# Fitting a minibinder to a bacterial DUF2218 protein

The edge of a beta sheet poses a double problem: its backbone needs hydrogen-bond partners, while the side chains around it need neighbors of suitable shape and charge. On this target, a bacterial DUF2218 domain-containing protein, the edge strand lay beside a helix, amid both greasy and charged residues.

Target sequence: MDMRYFHRTTLSPQDVLAQAKAFFGTRLAPADEGGRRRGYAGALGRITIAARPEGGHYTLVQVTTDQVGESELDRLAKRFLAEVHKHVEPGHELRGAY

Starting minibinder: EEEYFSLEEDEELMRKFEAGELTDEEILELLRRHRAGDMVLLILPDPNGGEYVYIIMMSDFAGLSDEERVRAFREEERFFRRIVREAQQ

The two are predicted to dock like this:
Amino acid sequence: MDMRYFHRTTLSPQDVLAQAKAFFGTRLAPADEGGRRRGYAGALGRITIAARPEGGHYTLVQVTTDQVGESELDRLAKRFLAEVHKHVEPGHELRGAY
Amino acid sequence: EEEYFSLEEDEELMRKFEAGELTDEEILELLRRHRAGDMVLLILPDPNGGEYVYIIMMSDFAGLSDEERVRAFREEERFFRRIVREAQQ
């Protein structure tokens, strides 16, 4: 059973993967690595971030976990994708639901 | 303190989204319930277990008219269904 999260961004695939390393590398150990893919694993589970060009100007980001949707790892996956968005629009304020 | 809203949290809207039955008015109501910093999670079941989740940002709808919001949402929905279909091949 896998949870698969998708987000489309204007960051390059390399920039997305660099953000994944910064975000997950302090929380999980590196596991798998490919040209456009980074895997991390630890006590929380296993997560894979893949980034591929989409439509000429976008990158499709895919984050896959081996956990259920309300797990701590799945919450981190969603936070990571929110950080990817915030990086693209630094002038936009993300204040949560308040 | 980022927060998100998911179609998963509204079972009727989630069911309608899965079936492709959301009306334009339901899309507008969904979008109006969100704040500018929220995420909208579109969810489709994986027949092999688990879920596909497509994350779009409410900031992508800022400044759009109702007509433009529906059009933008439908484009995201179409895109999501395409990538799910491709992932299942």

Every structure and outcome here came from computation, with nothing measured at the bench.

In the 89-residue starting design, the third strand paired with the target's edge through binder E51, V53 and I55. The binder's third helix covered target F6 and L60 and formed salt bridges with target R8, R52 and E54.

Round 1. M57F/A62R/F79V/Q88L was predicted to boost binding and became the best design so far. On the pairing strand, F57 kept methionine's contacts with target H7 and H85 and added A82, suggesting that a ring filled this spot better. The smaller V79 gave up target E54 and L60. Elsewhere, binder D60 gained a hydrogen bond to target H85, and binder E75 a salt bridge to target R8. No mutation could be credited alone.

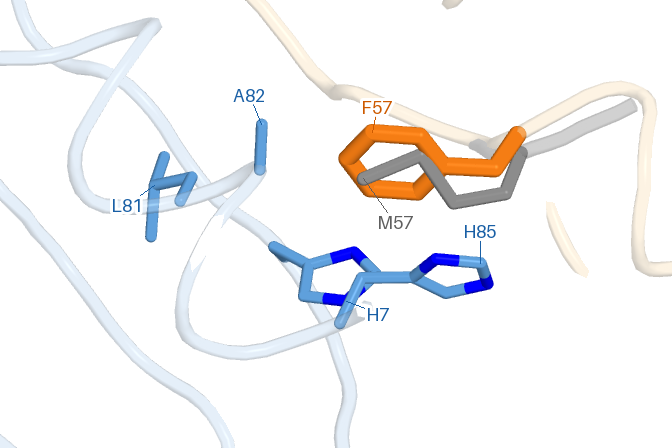
M57F near target H7, L81, A82 and H85, with the old side chain gray, the new one orange and target residues blue. Throughout, dashed lines are the polar contacts of just the one model drawn; the description keeps to bonds found in a majority of the models.

Round 2. E3Y/Y4W/I55H/F57S was computed to be strongly unfavorable. H55 kept the strand's backbone bonds but pressed a polar ring against target H7, K78 and L81. S57 hydrogen-bonded to target H85 while losing H7 and A82. The binder shifted, perhaps because this groove preferred nonpolar side chains.

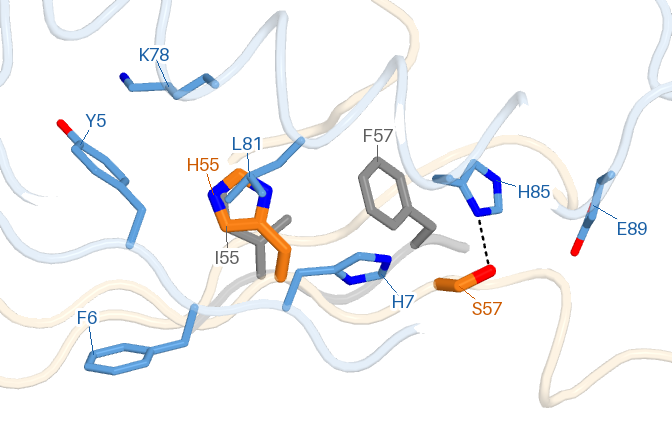
I55H/F57S with target H7, K78, L81 and H85.

Round 3. With I55T/F57L/E76D/R82W, the design was far less likely to bind, by the model. No reliable pose emerged, so new contacts could not explain why. Tryptophan did remove the charge that binder R82 had paired with target E54.

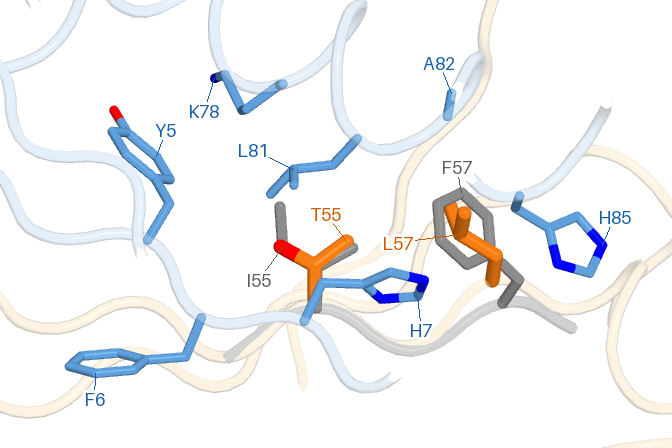
I55T/F57L beside target H7, L81, A82 and H85.

Round 4. I55T/F57K/R62P/F80K was predicted to diminish binding sharply. The binder docked differently: T55 lay against target K78 without its backbone bonds to F6 and H7, and K57 found no lasting partner. Trading two aromatic rings for charges may have undermined the original fit.

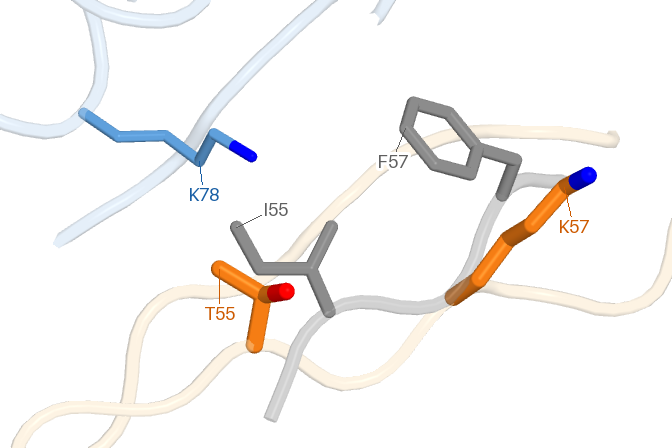
I55T/F57K and target K78, with the old binder laid onto the new pose.

Round 5. The model judged G50A/E51K/R62P/V79K very harmful. K51 lost the backbone bond to target D2, and the pose moved. On the third helix, K79 put a positive charge beside target R8, a plausible source of repulsion, and binder E75 lost its bridge to that arginine.

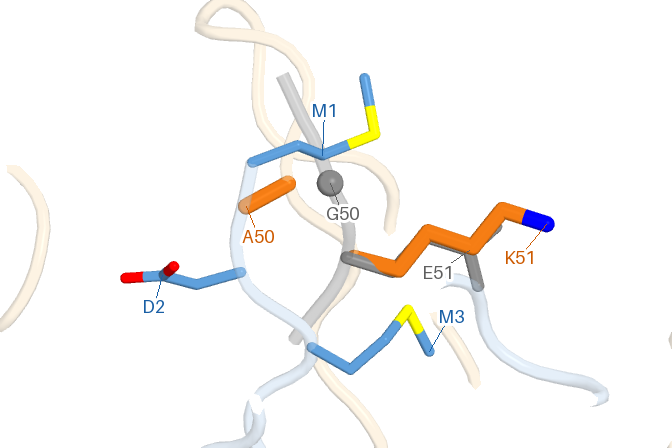
G50A/E51K near target M1, D2 and M3.

Round 6. E51T/Y52W/V53E/S59H was computed to be unfavorable. E53 stayed paired and gained a salt bridge to target K78, but T51 lost its backbone bonds to target D2 and R4, and W52 lost tyrosine's hydrogen bond to that arginine. The new ion pair apparently could not offset a loosened strand.

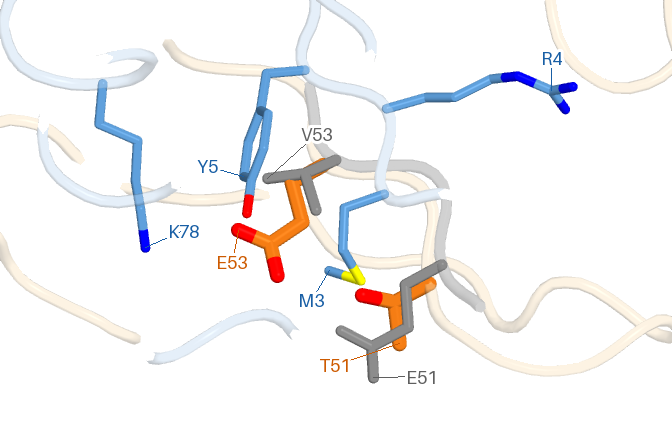
E51T/V53E with target M3, R4, Y5 and K78.

Round 7. E51K/F57M/R62Q/V79L was predicted to be harmless but no improvement, and was not kept. M57 lost target A82, and L79 exchanged target R8 for E54. K51 retained its backbone bonds this time, suggesting that this lysine alone did not explain round 5.

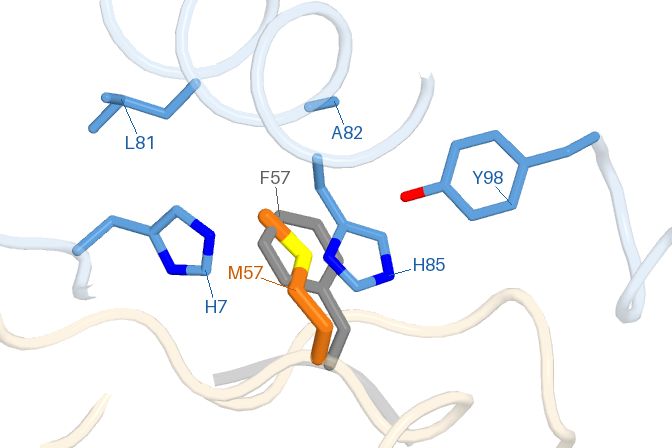
F57M among target H7, L81, A82 and H85.

Round 8. Predicted binding fell steeply with E51V/I55E/I83L/A87R. The model could not place this binder confidently. One possible cause was E55, which would have brought a carboxylate close to the target's greasy L81.

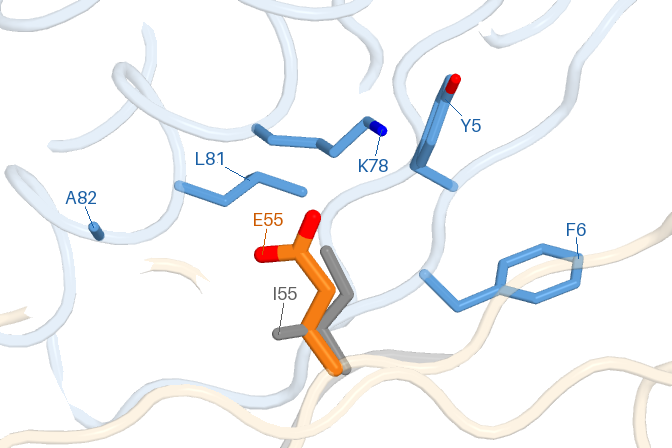
I55E near target Y5, F6, K78 and L81.

Round 9. Y4F/Y52D/Y54F/I83L made binding less likely, by the model. D52 formed a salt bridge with target R4, and L83 still covered target F6 and L60. However, F54 no longer rested on target F6, and binder V53 and I55 lost their backbone bonds to it. Again, a new salt bridge accompanied poorer strand pairing.

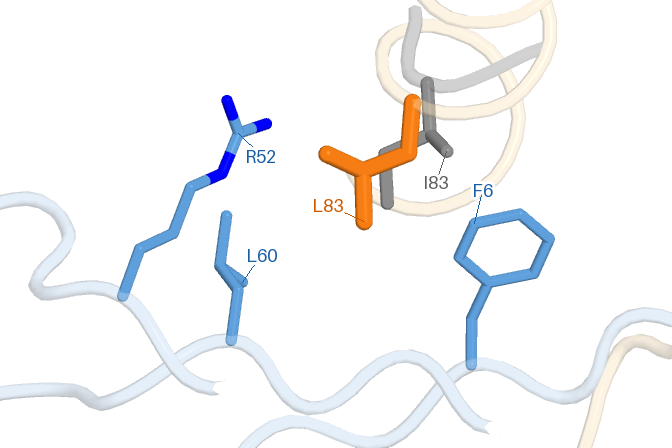
I83L beside target F6, R52 and L60.

Round 10. G49H/Y52K/R62T/I83V was predicted to be severely harmful. Without a dependable pose, the reason remained open, although lysine replaced a tyrosine that had lain against target R4 and might have repelled it.

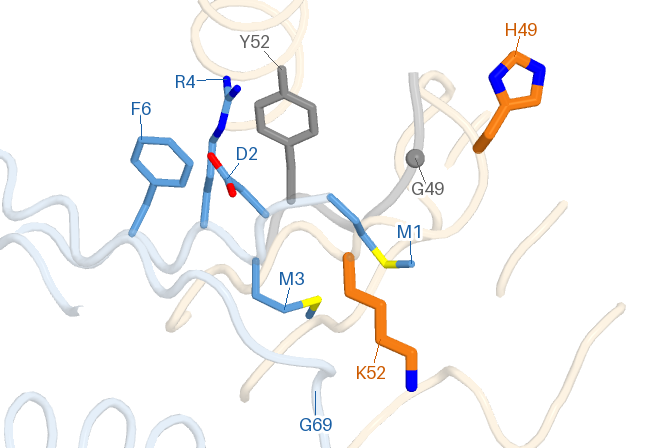
G49H/Y52K laid onto the earlier design's pose, near target M1, D2, R4 and F6.

Round 11. For Y52D/V53E/I55K/D60V, the computed result was highly unfavorable. The complex was too uncertain to read. Three new charges on the pairing strand probably suited its partly buried surroundings poorly, and valine could not replace D60's side-chain hydrogen bond to target H85.

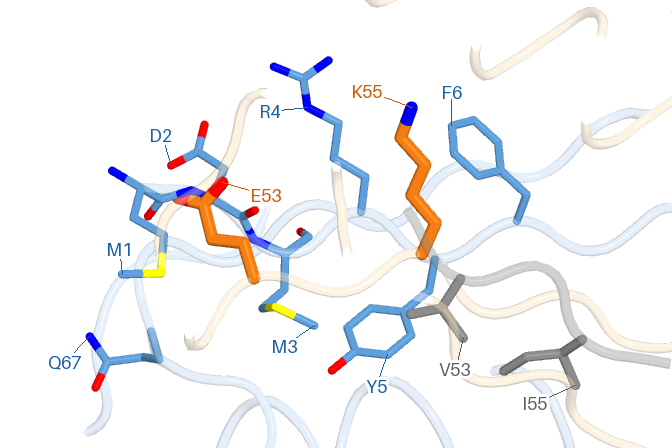
V53E/I55K laid onto the earlier design's pose, near target M3, R4, Y5 and F6.

Round 12. Y4F/F57I/R62M/E76D was expected to diminish binding. The shorter D76 still paired with target R8, but I57 missed target A82, and the binder's loop residues S59 and D60 lost their hydrogen bonds to target H85. That pointed toward a poorer fit along the target's helix.

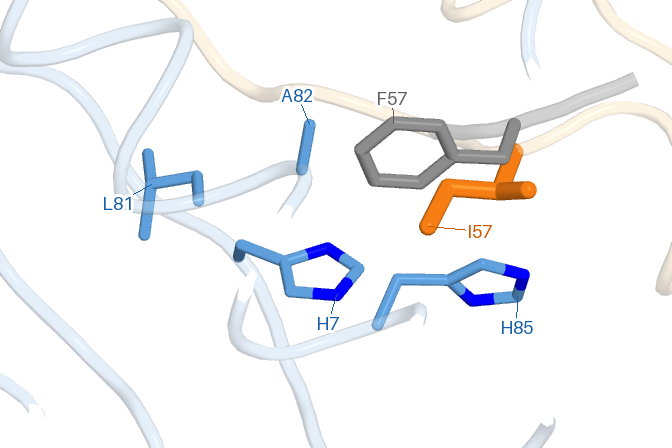
F57I with target H7, L81, A82 and H85.

Round 13. E51V/I56V/F57P/R62E was predicted to be harmful. V51 lost the backbone bond to target D2, P57 fell short of target A82, and the binder shifted. Proline, with its constrained backbone, may also have distorted the strand's end.

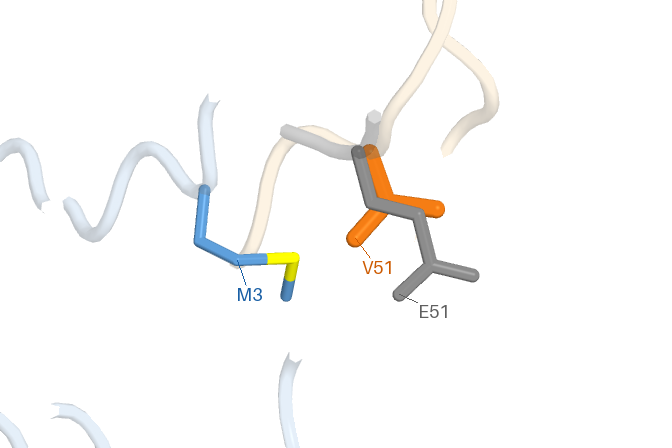
E51V next to target M3.

Round 14. E2L/E11P/I55V/I83A was predicted to be helpful and replaced the round 1 design as the best design so far. Where the binder's E2 had no regular partner, L2 lay against target K78 and R79, whose long side chains offer hydrocarbon as well as charge. V55 kept its backbone bonds and picked up target L81, while A83 held target F6 but released L60. P11 stayed off the interface. The added packing plausibly helped, though no mutation was tested alone.

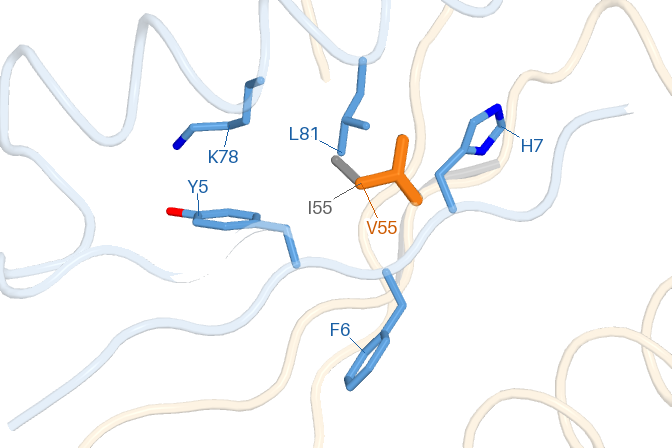
I55V among target Y5, F6, H7, K78 and L81.

Round 15. E1Q/L41K/V79N/A87W left the design much less likely to bind, by the model. N79 gained a hydrogen bond to target R8, and W87 reached target R4. But K41, on the second strand, sat near target K78, and repulsion may explain why binder L2 lost its hold on that helix.

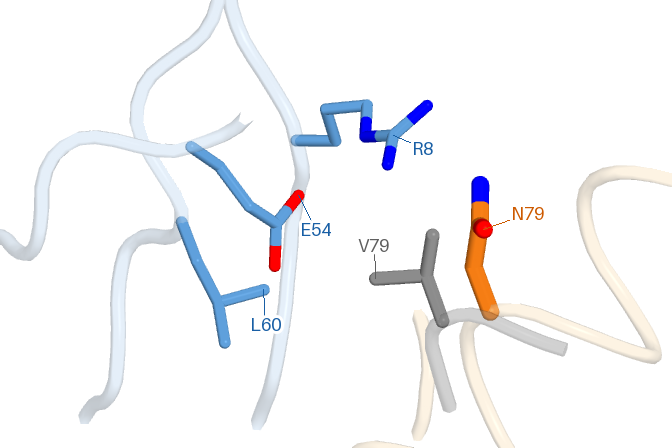
V79N near target R8, E54 and L60.

Round 16. L41E/F57M/R62E/V84A was computed to be unfavorable. E41 formed a salt bridge with target K78, yet binder L2 and M39 stopped packing against that lysine, and M57 traded target A82 for L81. Together with round 15, this hinted that position 41 was better left uncharged.

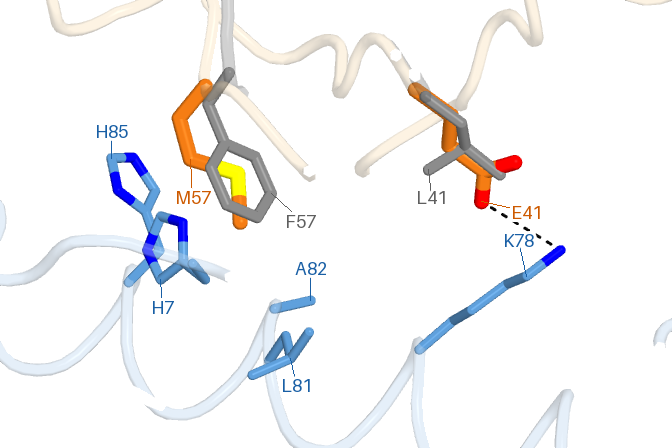
L41E/F57M with target H7, K78, L81, A82 and H85.

Round 17. M39D/E51N/E76Q/A87Y greatly diminished predicted binding. D39 gave up methionine's contacts with target K78 and A82, N51 lost the backbone bond to target R4, and neutral Q76 lost the salt bridge to target R8. New packing by Y87 on target R4 and Q62 evidently did not compensate.

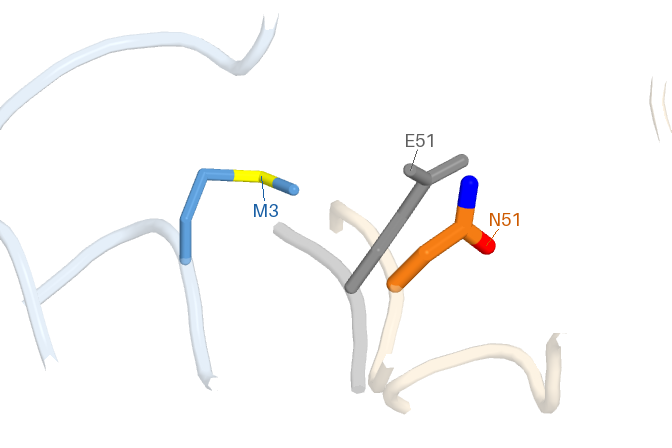
E51N beside target M3.

Round 18. The model rated Y4W/F57L/R62K/E75K very harmful. W4 only grazed target K78, where tyrosine had packed, and L57 lost target A82. K75 turned a salt bridge with target R8 into a meeting of positive charges, a likely contributor.

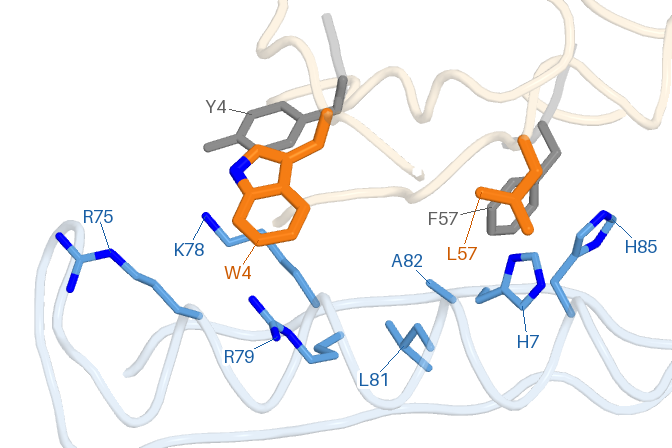
Y4W/F57L near target H7, K78, R79, A82 and H85.

The best design overall came from round 14 and carried E2L/E11P/I55V/M57F/A62R/F79V/I83A/Q88L. It was predicted to bind better than the start, with a confidently modelled interface.

Final sequence: ELEYFSLEEDPELMRKFEAGELTDEEILELLRRHRAGDMVLLILPDPNGGEYVYVIFMSDFRGLSDEERVRAFREEERVFRRAVREALQ

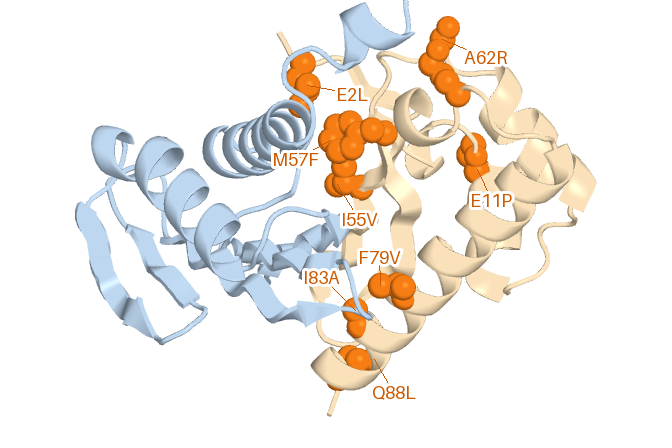
The whole final complex, with the target pale blue, the binder pale orange and side chains that differ from the start as orange spheres.

The predictions favored a binder whose residues 51 to 55 paired with the target's edge, with tyrosines at 52 and 54 against target F6. They favored valine or isoleucine at binder position 55, and phenylalanine at 57 to reach target H7, A82 and H85, although methionine was tolerated in one combination. Binder L2, Y4 and M39 supplied nonpolar surface around target K78. On the binder's third helix, F80 and A83 covered target F6, acidic E75 and E76 met target R8, and R82 and E86 paired with target E54 and R52, respectively.

Because mutations came in groups, the cautions are inferences: avoid polar or charged side chains at binder positions 55 and 57, positive charges facing target R8 or K78, and salt bridges gained at the cost of backbone pairing or nonpolar packing.